How does a small protein hold on to a surface where opposite charges sit side by side? That is the problem posed by our target, a zinc finger CGNR domain-containing protein from Actinomycetes. The site mixes aspartates with arginines, next to a loop with exposed backbone. Water solvates such groups well, so a binder has to compensate for whatever it displaces.

Here is the target: MHFNPYGGAAAELAARLVNAGPDQDLRQLLADADYKPLGSVTAAQVAELRRWIRELDAMFDHPTVRRLNALLAKTTSQPYISTHDDRPPHLHFAQETAPVDERVKAYTAVGLAALFCDDPTRIGRCARVGCDQVFVDTSRNGRRRFCSTRCSTRVHVAEHRSRRAG

And here is our starting design, a 77-residue minibinder: MEAFEFIKRAAKASKDGQYFRGFQRLKYRYLNGINRESVYERLFRLVGALDDPEFADDLAEARRLLAEEYERFLRAQ

A model of the two together, with the target as the first chain:
């Protein structure tokens, strides 16, 4: 198995950030996602995260090796292997003492890159017309096309009515 | 962008509020420079999904203006 659904949290956070409303409190979003460590978040850090979200957004439409490498190059950290806390070796992307915006940028960029390397079709934008939400698919089979079951149901119902009318 | 007024009128009249909310979100993205290529692609899809005969001329004009604006965007890349 090339993708472990239990390790998809970073890509999922990237999607949650892109889906955030323009006035949504990003510190609260990070807290709700159980992002740690999370201290105070300054206005300058929020502004940087808002700029970063614009970079993430493009990856959900047309991800390519070139675009993802450009995204990774904008982070201030390099990945390294950690074994702390008696866990099996795993990748770390930024020191826990780094500013929160730097940590989130590294975390989300690597999360999307890892998911892309496993299966590019797991990164997408909702297929429902009029919806601009994005998704990542961390399930075993990876066949997601919609941001939610609501959107998939609405399209399925419309397609069923069209076939009956025709 | 001039196309917005034509799309807005048709989307606002739509019985499915999703189209007007979708338009508002795409306009916000356009004005803030967020992923503009995706914005154009999805505006075309939105115009194609709006099928109200009362707004057929508006939608045809919207499509024409979007195509001109998208072509300018692509040349500038």
């Amino acid at each position: 198995m090339h993708f472990n659904p239990y390790g998809g949290a970073a890509a999922e956070l990237a999607a949650r950030l892109v889906n955030a409303g323009p006035d949504q409190d990003l510190r609260q979003l990070l807290a709700d996602a159980d992002y740690k460590p999370l201290g105070s978040v300054t206005a300058a850090q929020v502004a940087e995260l808002r700029r970063w979200i614009r970079e993430l957004d493009a990856m959900f439409d047309h991800p390519t090796v070139r675009r993802l490498n450009a995204l990774l190059a904008k982070t201030t950290s390099q990945p390294y292997i950690s074994t702390h806390d008696d866990r099996p070796p795993h990748l770390h992307f930024a020191q826990e003492t780094a500013p929160v915006d730097e940590r989130v940028k590294a975390y989300t960029a690597v999360g999307l890159a890892a998911l892309f390397c496993d299966d590019p079709t797991r990164i997408g934008r909702c297929a429902r017309v009029g919806c601009d939400q994005v998704f990542v698919d961390t399930s075993r089979n990876g066949r997601r096309r919609f941001c939610s079951t609501r959107c998939s149901t609405r399209v399925h119902v419309a397609e069923h009515r069209s076939r009956r009318a025709g | 962008m001039e196309a917005f007024e034509f799309i807005k009128r048709a989307a606002k009249a739509s019985k499915d509020g999703q189209y007007f909310r979708g338009f508002q979100r795409l306009k916000y993205r356009y004005l803030n420079g967020i992923n503009r290529e995706s914005v154009y692609e999805r505006l075309f899809r939105l115009v194609g999904a709006l099928d109200d005969p009362e707004f057929a001329d508006d939608l045809a004009e919207a499509r024409r203006l979007l195509a001109e604006e998208y072509e300018r965007f692509l040349r500038a890349q």

Every structure and binding outcome we discuss comes from prediction rather than experiment. Each mutant is built on the best design so far and compared with it.

We begin with Gln18→Met and Glu41→Tyr in the binder: a probable large impairment of predicted binding. Gln18, in helix 2, hydrogen-bonds to the backbone of target Gly130, and Glu41, in helix 3, to target His62. The mutant has no reliable placement. Losing those bonds may matter, as may the bulk of tyrosine, but we cannot separate the two mutations.

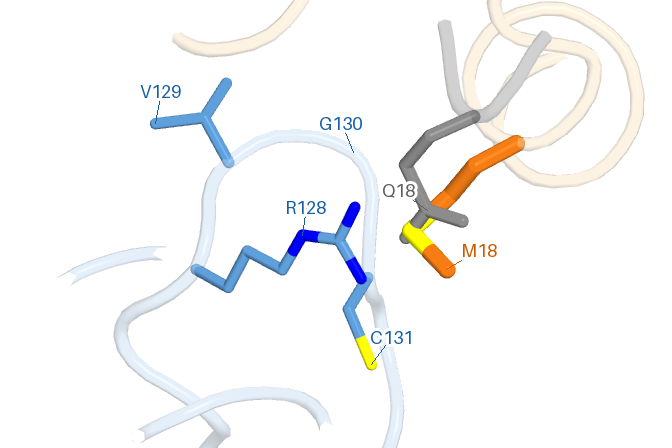
Gln18→Met beside target Arg128 to Cys131, with the old side chain gray, the new one orange and target residues blue. Here and below, any dashes link polar atoms that lie close in one sampled model; some don't hold up in repeat predictions, and the text doesn't count them.

The predicted effect of Gly17→Pro with Glu37→Asp is an improvement. Position 17, in helix 2, makes no steady contact either way, and shortening residue 37, in helix 3, removes only a glancing touch with target Arg67. Elsewhere, binder Arg25 takes over from Arg29 in pairing with target Asp57, and gains a hydrogen bond to the backbone of target Val18. The benefit therefore looks indirect. We keep both mutations.

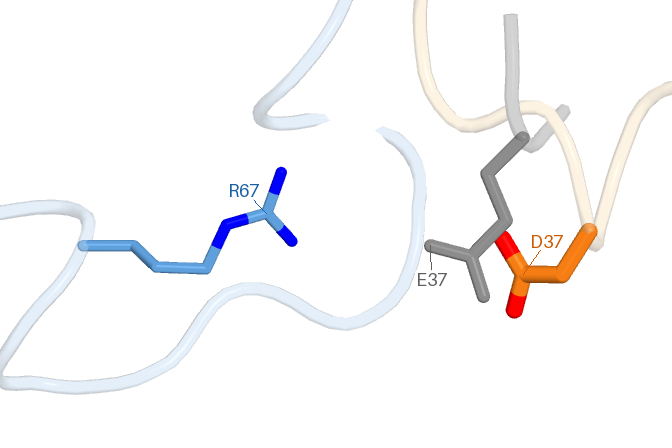
Glu37→Asp near target Arg67.

With Tyr28→Trp and Arg42→Val, the modelled affinity comes out far behind. Tyr28, in helix 2, only grazes target Arg54. Arg42, in helix 3, forms a salt bridge with target Asp132 and hydrogen bonds to the backbone of Cys126 and Cys131. Valine's side chain can do neither, which plausibly explains why no convincing complex emerges.

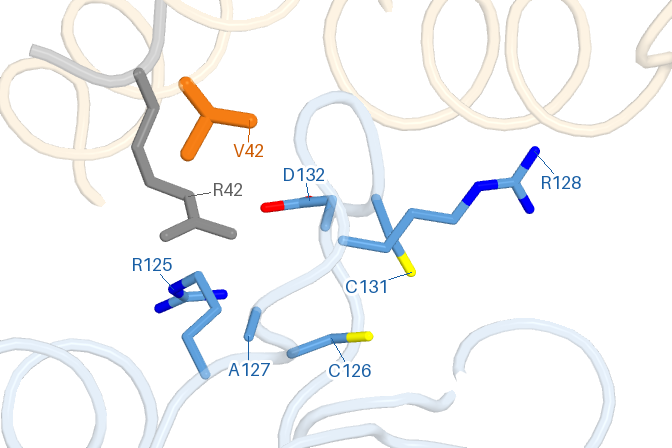
Arg42→Val with target Arg125, Cys126, Cys131 and Asp132.

Now Lys8→Glu with Leu46→Ile: a large predicted impairment. Residue 8, in helix 1, has no lasting contact in either form. Ile46, in helix 3, rests against target Gly130, which leucine only brushes. But the binder shifts, and its Arg25 loses target Asp57 and Val18. Isoleucine's branching near the backbone may disturb the helix, though the charge reversal could also contribute.

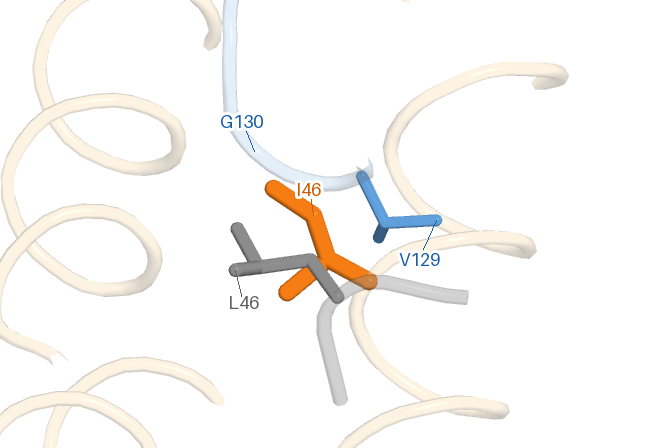
Leu46→Ile beside target Val129 and Gly130.

The effect of Arg25→Gln with Arg29→Tyr on computed binding is a large reduction. Between them, these helix 2 arginines form salt bridges with target Asp57, Asp61 and Asp132. In the shifted complex, Gln25 merely skims target Val18, Gly21 and Pro22, while Tyr29 lies against Asp57. Neutral side chains presumably leave the acidic patch poorly compensated.

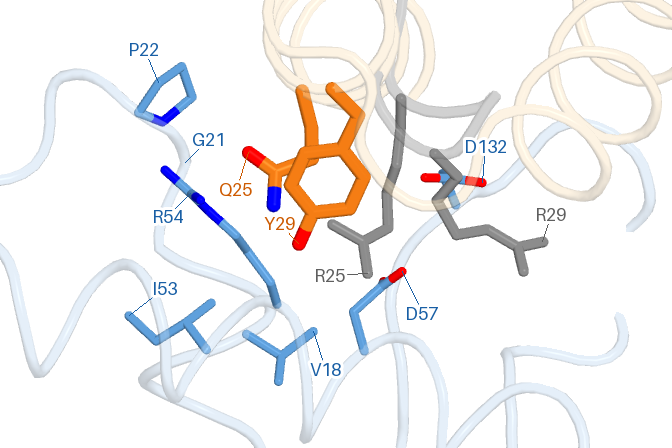
Arg25→Gln and Arg29→Tyr among target Val18, Pro22, Asp57 and Asp132.

The expected affinity of the Ile34→Arg, Asn35→Met mutant falls far behind. In the loop between helices 2 and 3, Ile34 nestles against target Arg54, Asp57 and Ala58, while Asn35 hydrogen-bonds to Asp61, Arg67 and the Ala58 backbone. The mutant cannot be placed with confidence. It likely gives up both a compact nonpolar fit and an amide that donates and accepts hydrogen bonds.

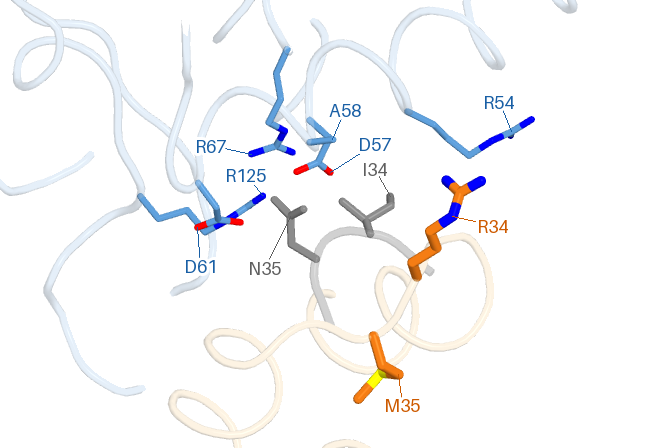
Ile34→Arg and Asn35→Met, overlaid on the earlier pose, near target Arg54, Asp57, Ala58, Asp61 and Arg67.

Take Ser38→Val with Glu71→Ala: a probable improvement in modelled binding. Ser38, in helix 3, hydrogen-bonds to target Asp61, whereas valine packs against it. Binder Tyr28 also gains contact with target Pro22. Residue 71, in helix 4, makes no steady contact before or after. Packing may be worth more here than an exposed hydrogen bond, or alanine may stabilize its helix. Both mutations go forward.

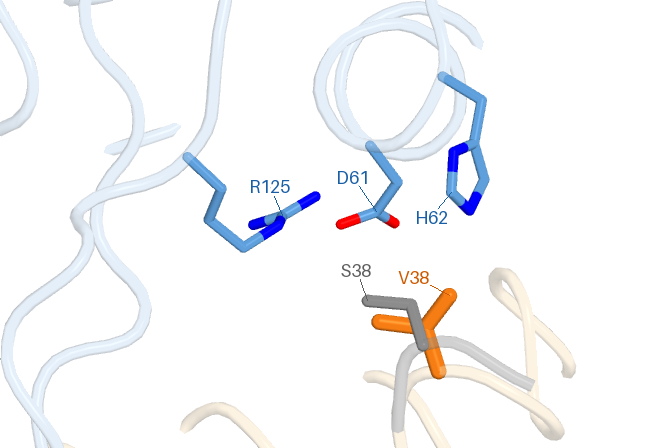
Ser38→Val with target Asp61, His62 and Arg125.

For Arg25→Trp with Asn32→Gln, the predicted effect is a steep reduction. Tryptophan lies against target Asn19, Gly21 and Asp132, but lacks arginine's salt bridge to Asp57 and its backbone hydrogen bonds to Val18 and Asp132. Residue 32, in helix 2, touches target Arg54 either way. Aromatic bulk seems a poor substitute for that polar network.

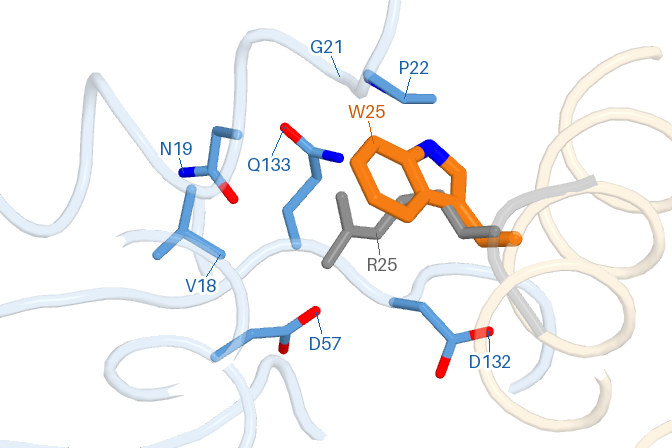
Arg25→Trp among target Val18, Asn19, Gly21, Asp57 and Asp132.

With Gln18→Val and Ala49→Gly, the computed affinity comes out ahead. Valine retains glutamine's contacts with target Arg128 and Cys131 and adds Gly130, while binder Tyr19 picks up target Val129. Residue 49, in helix 3, only grazes Val129 in either form. A compact nonpolar side chain may fit this loop more snugly, though the gain belongs to the pair. We keep both.

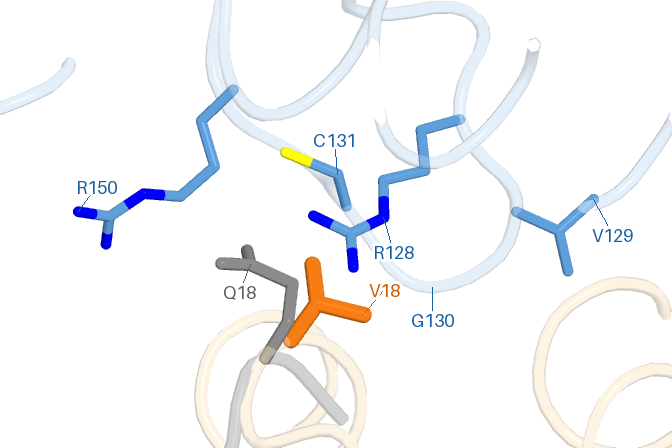
Gln18→Val against target Arg128 to Cys131.

Next, Asn35→Arg with Leu46→Tyr: a severe predicted impairment. Arg35 still touches target Ala58, but loses asparagine's hydrogen bonds and brings a positive charge close to target Arg67. Tyr46 contacts target Gly130 as leucine does, while binder Arg29 loses its salt bridge to Asp61. Lost polar bonds and added repulsion are a reasonable explanation.

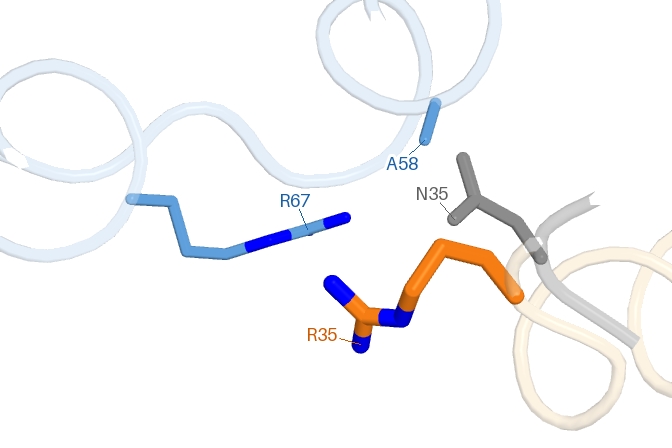
Asn35→Arg near target Ala58 and Arg67, with the old binder overlaid on the new pose.

The effect of Arg25→Leu with Arg29→Leu on modelled binding is a large reduction. Leucine suits a helix, but cannot replace the arginines' salt bridges to target Asp57, Asp61 and Asp132, and no dependable binding mode appears. Along with the earlier glutamine and tyrosine pair, this suggests that the patch calls for positive charge.

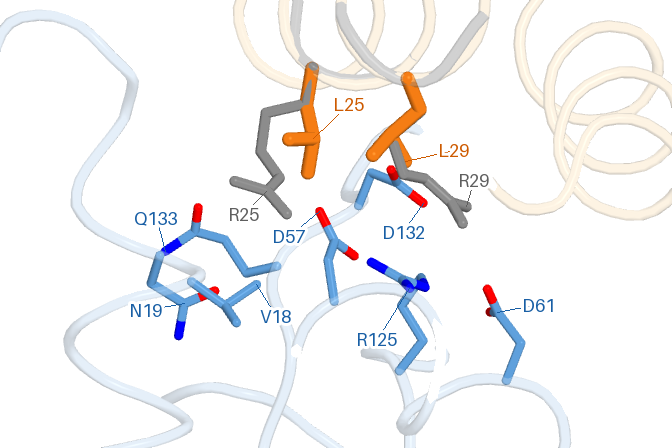
Arg25→Leu and Arg29→Leu, overlaid on the earlier pose, facing target Asp57, Asp61 and Asp132.

For Arg25→His with Val38→Asn, predicted affinity comes out far behind the best design so far. Histidine keeps only a packing contact with target Asp132, while Asn38 sits against target Asp61 as valine does. Binder Arg29 switches from Asp61 to Asp57. Shorter and mostly uncharged, histidine apparently leaves one arginine covering the ground of two.

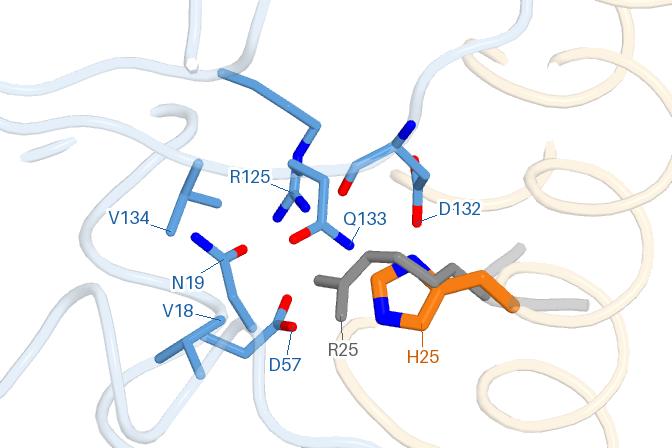
Arg25→His with target Val18, Asp57, Arg125 and Asp132.

Consider Val18→Asp with Arg29→Ala: a large computed impairment, with no credible docked arrangement. Aspartate puts a charge where valine packs against target Arg128, Gly130 and Cys131, and may be costly to strip of water. Alanine removes the salt bridges to target Asp61 and Asp132. Either mutation could be responsible.

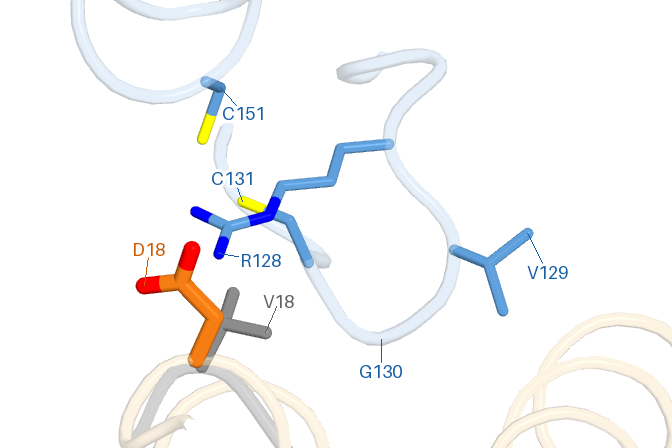
Val18→Asp, overlaid on the earlier pose, beside target Arg128 to Cys131.

The predicted effect of Tyr28→Trp with Asn32→Tyr is about neutral. Residue 28 still leans on target Pro22 and Arg54, and residue 32 on Arg54, so there seems to be room for larger rings. Neither mutation is kept. Tolerance of tryptophan here also points toward Arg42→Val as the trouble in their earlier pairing, although the backgrounds differ.

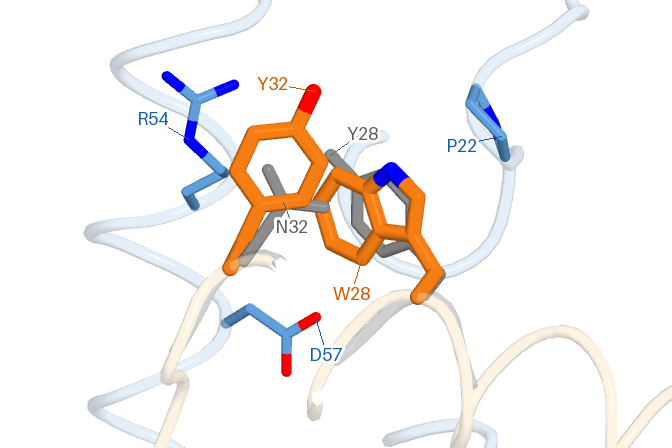
Tyr28→Trp and Asn32→Tyr beside target Pro22, Arg54 and Asp57.

With Asn35→Asp and Arg45→Met, the expected affinity lands far behind. Asp35 scarcely reaches target Ala58, and asparagine's hydrogen bonds are gone. In helix 3, Met45 loses arginine's bond to the backbone of target Ala127 and only brushes Val129 and Gly130. The binder shifts, perhaps because neither new side chain can donate a hydrogen bond.

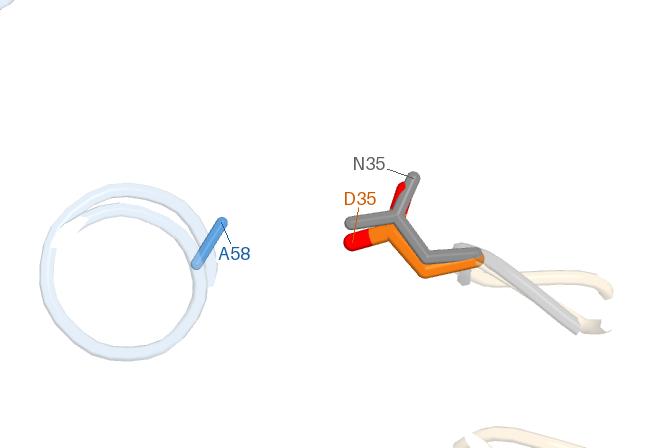
Asn35→Asp near target Ala58, with the old binder overlaid on the new pose.

Now Asp16→Pro with Gly22→Asp: a large predicted impairment. Asp16, in a binder loop, forms salt bridges with target Arg128 and Arg154, which proline cannot make. Gly22, in helix 2, lightly touches target Gly130 and Asp132, so aspartate there could bring crowding and repulsion. The mutant's placement is too uncertain to distinguish these possibilities.

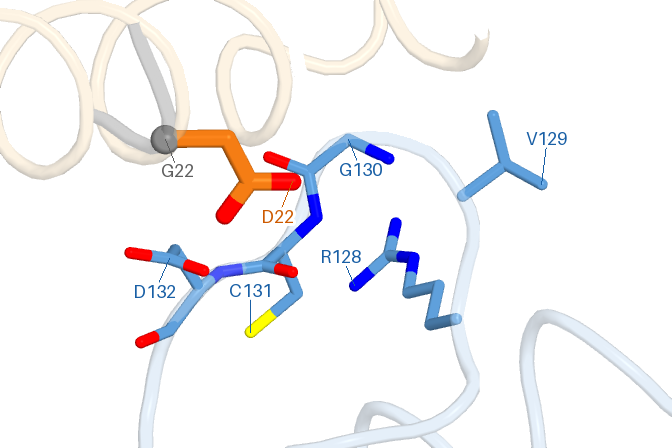
Gly22→Asp, overlaid on the earlier pose, near target Gly130 and Asp132.

The best design overall carries Gly17→Pro, Gln18→Val, Glu37→Asp, Ser38→Val, Ala49→Gly and Glu71→Ala. Its interface is confidently modelled, and it is predicted to bind far better than the starting design.

Here is its sequence: MEAFEFIKRAAKASKDPVYFRGFQRLKYRYLNGINRDVVYERLFRLVGGLDDPEFADDLAEARRLLAEEYARFLRAQ

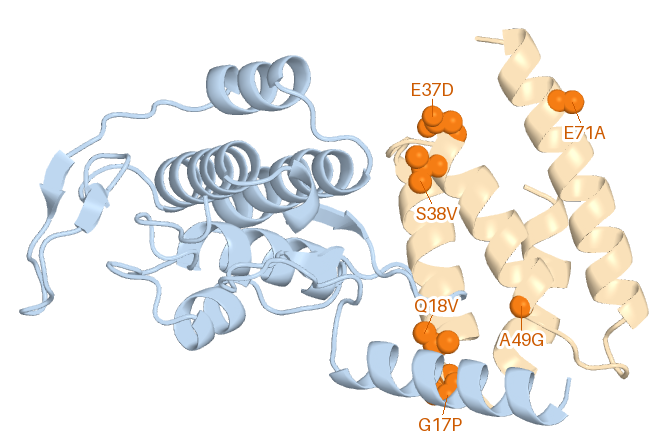
The whole final complex, with the target pale blue, the binder pale orange and side chains that differ from the start as orange spheres.

So what does this target want? Because mutations come in pairs, our reading of single positions is an inference. The predictions favor arginines at binder positions 25, 29 and 42, pairing with target Asp57, Asp61 and Asp132 despite the nearby target Arg125. They favor asparagine at 35 for its two-way hydrogen bonding, beside a nonpolar Ile34. Binder Asp16 meets target Arg128 and Arg154, while binder Arg45 reaches the backbone of the target loop.

Around this polar core, the predictions favor compact packing from valines at binder positions 18 and 38, with Tyr19 and Leu46 against the target loop. Positions 28 and 32 accept larger aromatics without evident gain. What they disfavor is trading the central arginines for neutral side chains, placing charge at 18, 22, 34 or 35, and any change that pulls Arg25 away from its partners.